# Editing a nanobody against MalT

The target was MalT, an HTH-type transcriptional regulator from Micromonospora, in a sequence that may represent a single domain. Its site was largely helical and rich in arginine.

Target sequence: MSDLVRGADERRADEPPKRPAGPERTLDEPLTERELTILRYLQSILSNVEIASELSLSVNTVKTHVRNIYRKLDATRRREAVRRARELRLI

Starting nanobody: QVQLQESGGGLVQAGGSLRLSCAASGNTSSINYYGWYRQAPGKEREFVAGIIGRVPFYADSVKGRFTISRDNAKNTVYLQMNSLKPEDTAVYYCAATLRGSTRKYWGQGTQVTVSS

Predicted starting complex, target first:
């Protein structure tokens, strides 16, 4: 692993910058790995059809995941889901 | 299997511009997402801008001022930051994920300091 240091001490070069390892706040039911992947795509302007194409899933499968994401995040629309996910550091 | 290295940070006066670069190495052909995040002292890391394929998207606080782009031939993603404000001061981190994976790879960060 090759690390380049900008300015300060160069130390061990084996880790990425750390994120706080906090628990998921307010989520009674955690997102699955597929739901997290789709949530990342929801940050874009891609439609559910386009997300399905990118992930090689059916549109109905994507819609099901999006519905579950909204329920778990207590959101009613895409922009709200993305905002809450960012506040919770899920994305 | 993916390494990211940010560059281009520095000290700039308010209203100025900087261009950050993030060079990717390793299994770069499988990368389908790049993101820029930032962390100011005493604050949590926050999303700034991302790009999936060729589709960019931005946090509301930077829309119209920052532009993300990528050069696939150089395996590099850029963040052009215009009209910089002191509130943009932070360490900026590049992140990437591979197609079909939730794992993020992170760079080491580059300091951006905006003075009045």
């Amino acid at each position: 692993m090759s690390d380049l240091v900008r300015g300060a001490d160069e130390r061990r070069a084996d880790e990425p910058p750390k994120r706080p390892a906090g628990p998921e706040r307010t989520l009674d039911e955690p997102l699955t790995e597929r739901e997290l992947t789709i949530l990342r795509y929801l940050q874009s302007i891609l439609s559910n059809v386009e997300i399905a194409s990118e992930l090689s899933l059916s549109v109905n499968t994507v819609k099901t995941h999006v519905r579950n994401i909204y329920r778990k995040l207590d959101a009613t629309r895409r922009r709200e889901a993305v905002r809450r996910a960012r506040e919770l550091r899920l994305i | 299997q993916v390494q990211l290295q940010e560059s281009g940070g520095g000290l700039v006066q308010a209203g100025g511009s900087l261009r950050l670069s993030c060079a990717a190495s390793g299994n770069t052909s499988s990368i389908n997402y790049y993101g820029w995040y930032r962390q100011a002292p005493g604050k949590e890391r926050e999303f700034v801008a991302g790009i999936i394929g060729r589709v960019p998207f931005y946090a509301d606080s930077v829309k119209g001022r920052f532009t993300i782009s990528r050069d696939n031939a150089k395996n590099t993603v850029y963040l052009q930051m215009n009209s910089l404000k002191p509130e943009d001061t932070a360490v900026y981190y590049c992140a990437a994920t591979l197609r079909g994976s939730t794992r993020k790879y992170w760079g080491q960060g580059t300091q951006v300091t905006v003075s009045s």

All structures and changes in binding were computed, and none was measured. Numbering runs sequentially along each chain and follows no antibody scheme. Every edit was made in the binder, on the best design so far.

## N32W/S101Y

Asn32 in CDR1 hydrogen-bonded to target Tyr41, and Ser101 in CDR3 grazed target Thr37 and Arg40. When N32W/S101Y was examined, predicted binding was diminished, and the edits were dropped. The variant could not be placed reliably. Large rings may have crowded one or both positions.

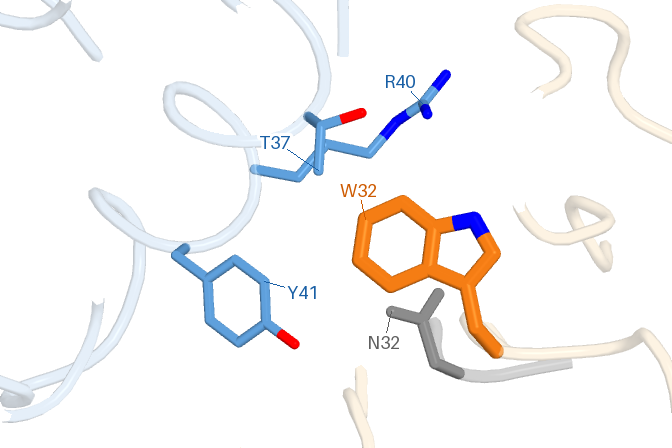
N32W, with the old side chain in gray, the new one in orange, and target Thr37, Arg40 and Tyr41 in blue. Throughout, dashed lines are the polar contacts of just the one model drawn; the text follows the consensus of the predictions, so the two can differ.

## V55L/T97V/T102Q

Val55 in CDR2 rested against target Leu46. In CDR3, Thr97 lay against target Arg40, while Thr102 touched target Leu36 and hydrogen-bonded to Glu33. Once V55L/T97V/T102Q was introduced, the predicted verdict was improvement, and the edits were kept.

In a shifted pose, Leu55 also reached target Ser44, Val97 stayed against target Arg40, and binder Arg45 left target Arg19. Gln102 hydrogen-bonded to the target's Glu33 backbone, Thr37 and Arg40. Its longer reach plausibly helped, although no edit was isolated.

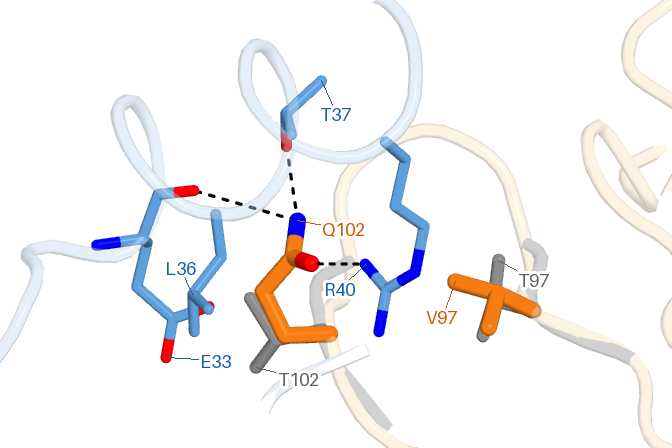
T102Q and T97V beside target Glu33, Leu36, Thr37 and Arg40, with the old binder laid onto the new pose.

## A59R/V97E/Q102L

Ala59 in CDR2 brushed target Arg86, Val97 met target Arg40, and Gln102 bonded to target Glu33, Thr37 and Arg40. Benchmarked against the best design so far, A59R/V97E/Q102L ranked far lower for predicted binding and was discarded. No dependable pose emerged. Leucine cannot make glutamine's side-chain hydrogen bonds, and the new arginine may have repelled target Arg86.

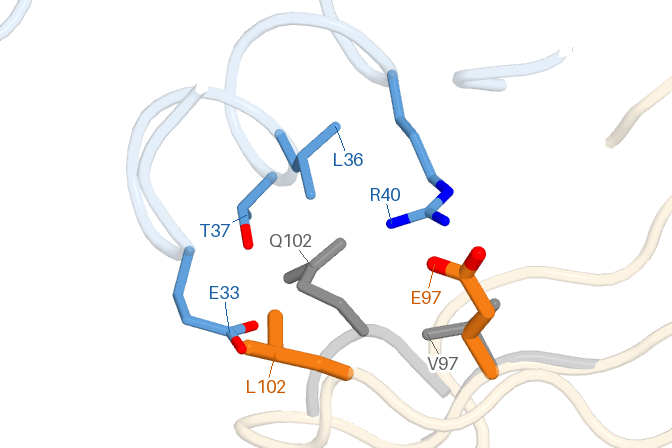
Q102L and V97E on the earlier pose, near target Glu33, Leu36, Thr37 and Arg40.

## Y33W/F57Y

Tyr33 in CDR1 leaned on target Arg40, and Phe57 in CDR2 covered target Gln43 and Ser44. With Y33W/F57Y in place, predicted binding fell sharply, and neither edit was kept. The pose was uncertain. Both positions remained aromatic, so ring size or polarity probably mattered for at least one.

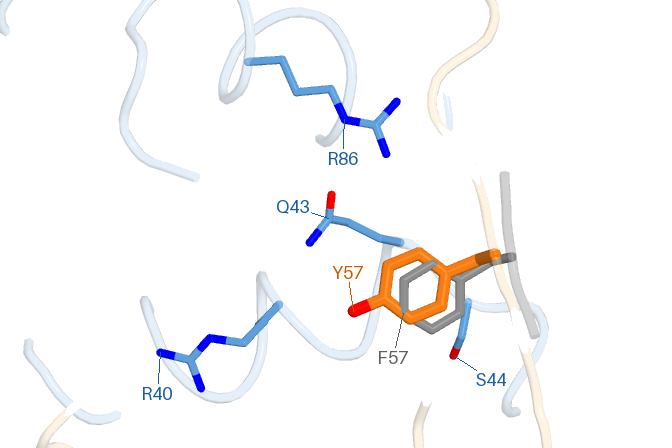
F57Y beside target Arg40, Gln43, Ser44 and Arg86.

## N32D/L55V/K104G

Asn32 bonded to target Tyr41, Leu55 touched target Ser44 and Leu46, and Lys104 in CDR3 sat near the like-charged target Arg40. Under N32D/L55V/K104G, modelled binding went down steeply, and the variant was set aside. It had no trustworthy placement. A shorter residue 55 or a more flexible CDR3 may have outweighed any relief of repulsion.

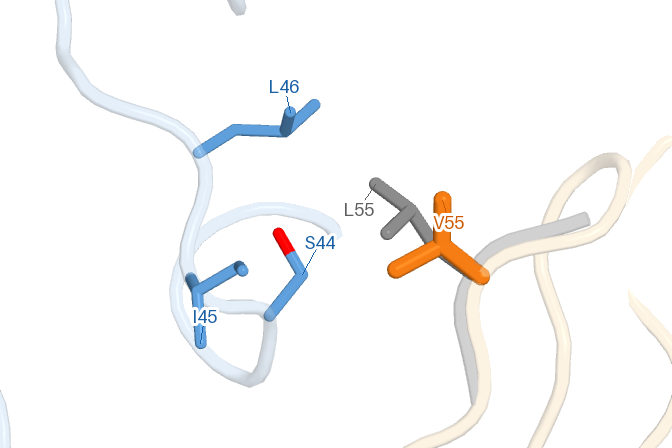
L55V on the earlier pose, near target Ser44, Ile45 and Leu46.

## N32W/A59D/K104L

Asn32 bonded to target Tyr41, Ala59 skimmed target Arg86, and Lys104 lay close to target Arg40. Predicted binding was greatly diminished by N32W/A59D/K104L, which was dropped. No reliable structure was available to explain the loss. Replacing Asn32 was a recurring suspect, but other edits had always accompanied it.

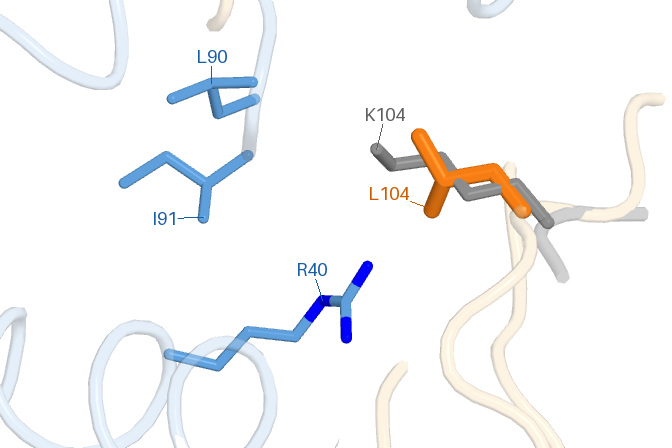
K104L on the earlier pose, near target Arg40, Leu90 and Ile91.

## K104Y

Lys104 still held its positive charge near target Arg40. When K104Y was introduced alone, the computed verdict was improvement, and the edit was carried forward.

Tyr104 lightly touched target Glu10, Arg11, Arg40 and Ile91, and a shift in pose brought the binder's framework Tyr37 against target Ile91. A neutral ring probably suited this arginine-rich patch by removing repulsion while still offering a surface for contact.

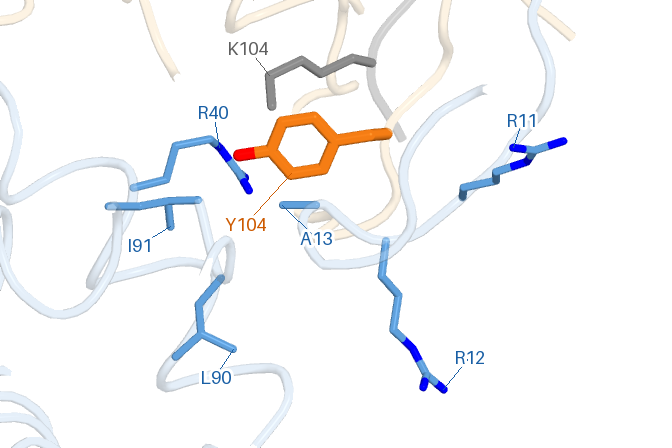
K104Y among target Arg11, Arg40, Leu90 and Ile91.

## Y58P/S101Y/Y104K

Tyr58 in CDR2 grazed target Arg86, the Ser101 backbone hydrogen-bonded to target Arg40, and Tyr104 skimmed the patch around that arginine. Against the best design so far, Y58P/S101Y/Y104K ranked much lower for predicted binding and was rejected.

The pose moved, Pro58 had no stable contact, Tyr101 only brushed target Arg40, and Lys104 grazed target Ala13 and Ile91. The lost backbone bond and the restored charge may both have contributed.

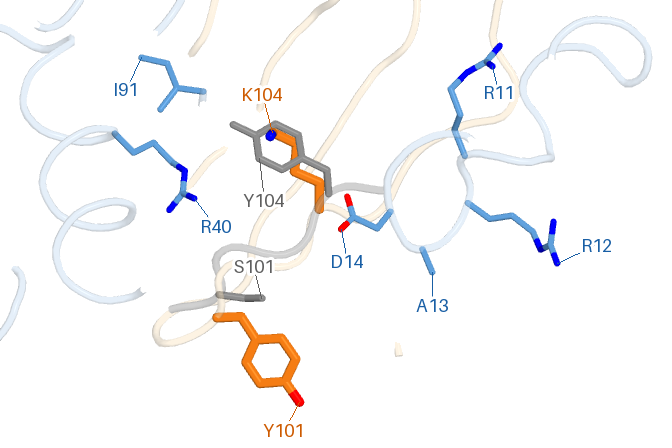
Y104K and S101Y near target Arg11, Ala13, Arg40 and Ile91.

## N32D/Q102T/Y104Q

Asn32 bonded to target Tyr41, Gln102 lay against target Glu33 and Leu36, and Tyr104 sat loosely by target Arg40 and Ile91. With N32D/Q102T/Y104Q in place, expected binding fell a long way, and the edits were dropped. The pose was unresolved, though undoing earlier changes at positions 102 and 104 may have cost useful contact.

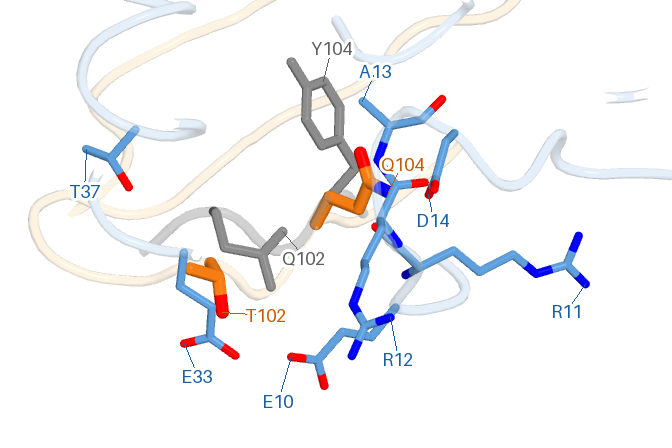
Q102T and Y104Q on the earlier pose, near target Glu10, Arg11, Glu33 and Thr37.

## S101Q

Ser101 reached target Arg40 through a backbone hydrogen bond. What happened with S101Q was that predicted binding went down sharply, so serine stayed.

Gln101 only skimmed target Glu33 and Arg40. As the binder moved, its Asn32 lost target Tyr41 and its Tyr37 lost target Ile91. A small side chain probably let the loop's backbone approach the arginine, which would also fit the bond's loss with Tyr101.

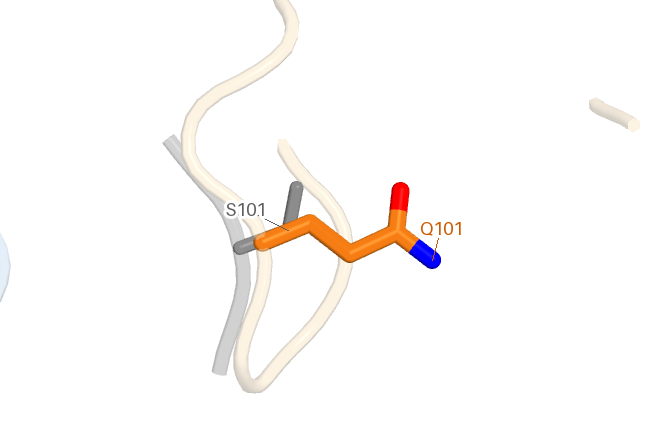
S101Q, with the old binder laid onto the new pose.

## Y33H/V97E/R103K

Tyr33 and Val97 both rested on target Arg40, and Arg103 in CDR3 lay against target Glu10. When Y33H/V97E/R103K was examined, modelled binding was much diminished, and the variant was discarded. It could not be positioned with confidence. Glutamate might have attracted target Arg40, but both variants carrying V97E fared badly, perhaps because this spot needed uncharged packing.

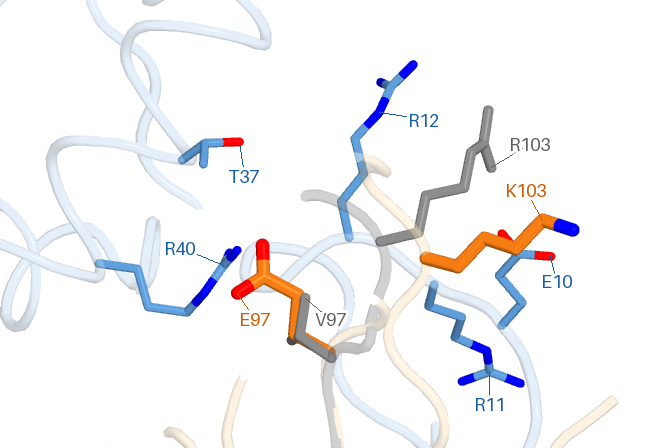
R103K and V97E on the earlier pose, near target Glu10, Thr37 and Arg40.

## F57N/R99K

Phe57 covered target Gln43 and Ser44, while Arg99 in CDR3 no longer had a stable partner. On introducing F57N/R99K, the predicted verdict was severe impairment, and the pair was dropped.

In an altered pose, Asn57 hydrogen-bonded to target Arg86 and Lys99 stayed unengaged. The new bond apparently could not replace the ring's broad contact, though the edits were not separated.

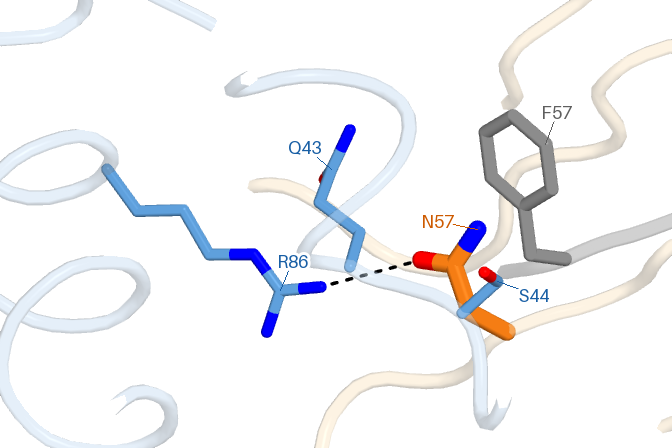
F57N beside target Gln43, Ser44 and Arg86.

## F57W/Y105A

Phe57 lay over target Gln43 and Ser44, and Tyr105 in CDR3 made no lasting target contact. Compared with the best design so far, F57W/Y105A ranked far lower for computed binding and was not kept. Its placement was unreliable. Tryptophan may have been too large, or Tyr105 may have supported the loop from within.

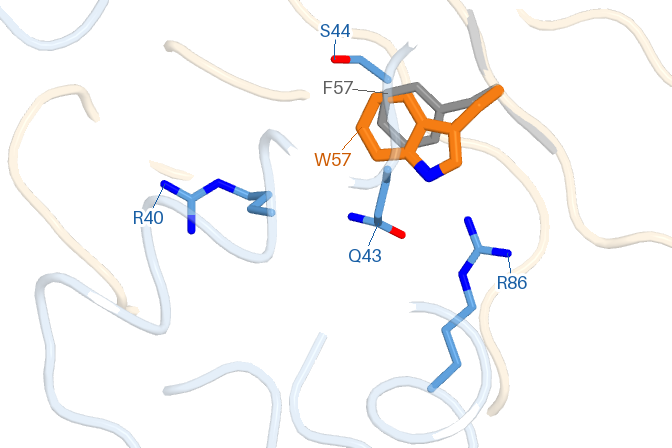
F57W on the earlier pose, near target Arg40, Gln43, Ser44 and Arg86.

## P56E/R99K

Neither Pro56 in CDR2 nor Arg99 touched the target consistently. With P56E/R99K in place, predicted binding rose, and both edits were kept.

The new residues also lacked stable contacts, so any effect was presumably indirect. The pose shifted, settling Leu55 against target Ser44 and letting Tyr104 both lie against and hydrogen-bond to target Arg40. Binder Asn32 lost its bond to target Tyr41, suggesting that this bond was dispensable.

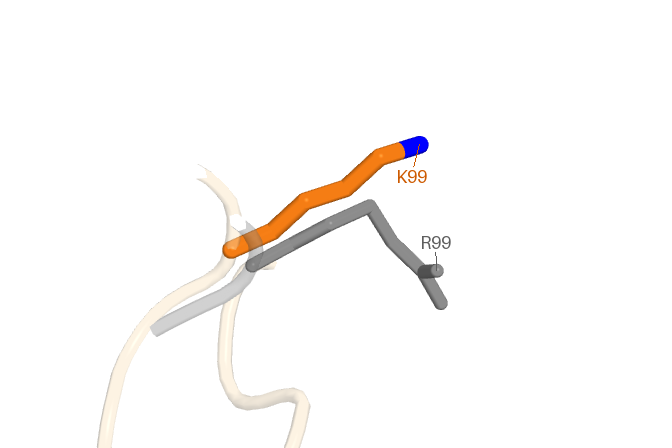
R99K, with the old binder laid onto the new pose.

## L55V/Y58D/Y104E

Leu55 touched target Ser44 and Leu46, Tyr58 brushed target Arg86, and Tyr104 held target Arg40. Under L55V/Y58D/Y104E, expected binding went far down, and the edits were rejected. No credible pose was found. Complementary charge seemingly did not make up for removing the rings and shortening the leucine.

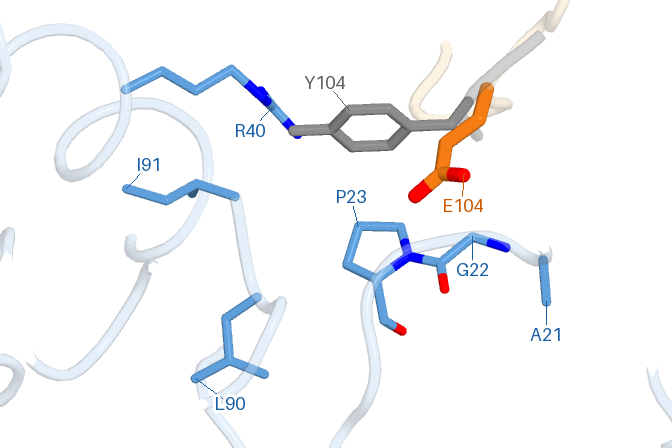
Y104E on the earlier pose, near target Ala21, Arg40, Leu90 and Ile91.

## L55I/Y104L

Leu55 rested on target Ser44 and Leu46, and Tyr104 hydrogen-bonded to target Arg40. Predicted binding was greatly diminished by L55I/Y104L, which was dropped.

Ile55 moved to target Ile45, and Leu104 touched target Arg40 without a hydrogen bond. The wider interface rearranged: binder Glu46 replaced Glu44 in the salt bridge to target Arg89, and binder Tyr37 left target Ile91. Altered branching at position 55, the missing tyrosine, or both may have unsettled the fit.

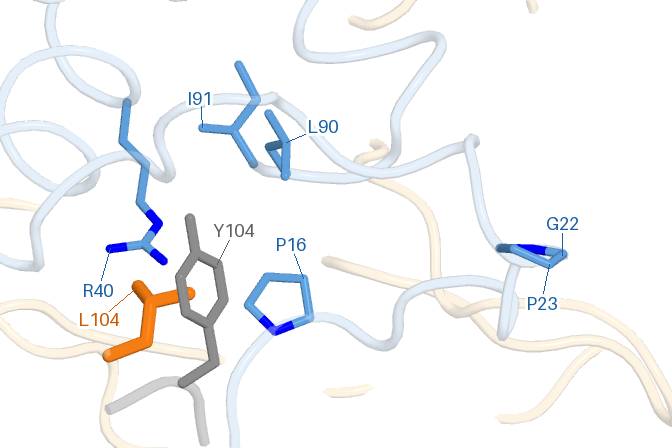
Y104L among target Pro16, Arg40, Leu90 and Ile91.

## F57D

Phe57 still lay against target Gln43 and Ser44. When F57D was introduced alone, the computed verdict was severe impairment, and phenylalanine stayed. The variant had no dependable pose. A short, charged side chain probably could not replace the ring's surface and would have been costly to withdraw from water.

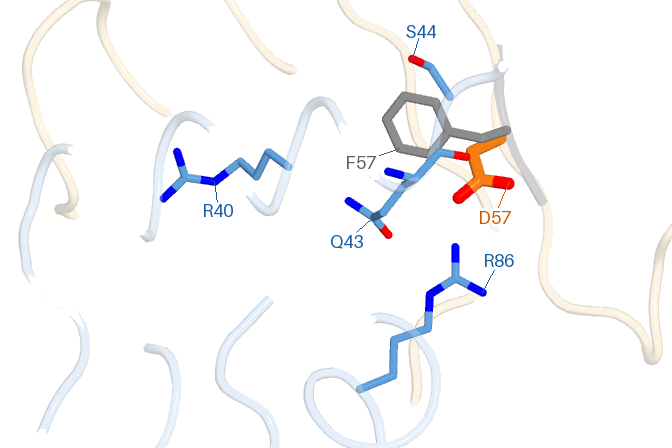
F57D on the earlier pose, near target Arg40, Gln43, Ser44 and Arg86.

## The final design: V55L/P56E/T97V/R99K/T102Q/K104Y

The best design overall was the one reached with P56E/R99K. It ranked far above the starting nanobody for predicted binding, and its interface was modelled with confidence.

Final sequence: QVQLQESGGGLVQAGGSLRLSCAASGNTSSINYYGWYRQAPGKEREFVAGIIGRLEFYADSVKGRFTISRDNAKNTVYLQMNSLKPEDTAVYYCAAVLKGSQRYYWGQGTQVTVSS

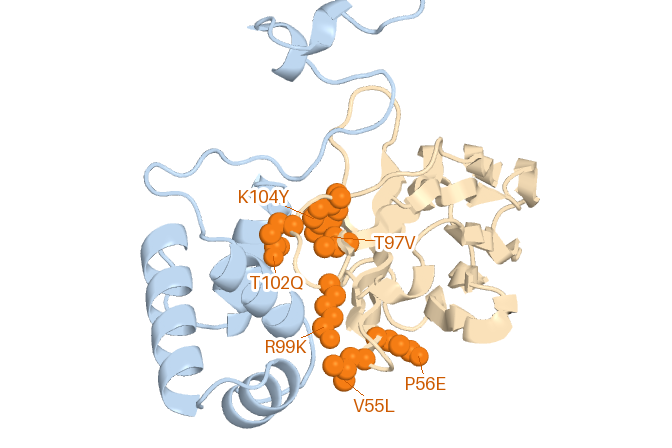
The final complex, with the target in pale blue, the binder in pale orange, and side chains that differ from the start as orange spheres.

## What this target wants from a binder

The predictions favored surrounding target Arg40 with uncharged side chains. Binder Tyr33, Ile52 and Val97 supplied packing, and Tyr104 combined a ring with a hydrogen bond. Position 102 appeared to suit a long, neutral polar side chain that also reached target Glu33 and Thr37, while position 101 did best as a small serine.

In CDR2, the predictions favored leucine at 55 against target Ser44 and Leu46, and phenylalanine at 57 against target Gln43 and Ser44. The framework completed the interface, with Tyr37 on target Ile91, Phe47 on target Arg86, and salt bridges from Glu44 and Asp60 to target Arg89 and Arg79, respectively. Those framework positions were never edited.

Single edits gave the clearest things to avoid: aspartate at 57, glutamine at 101 and lysine at 104. Combined edits argued less directly against other replacements of Phe57, β-branched residues at 55, and acids at 97 or 104. Despite the site's many arginines, the predictions appeared to favor close fit and neutral hydrogen bonding over added negative charge at these contacts.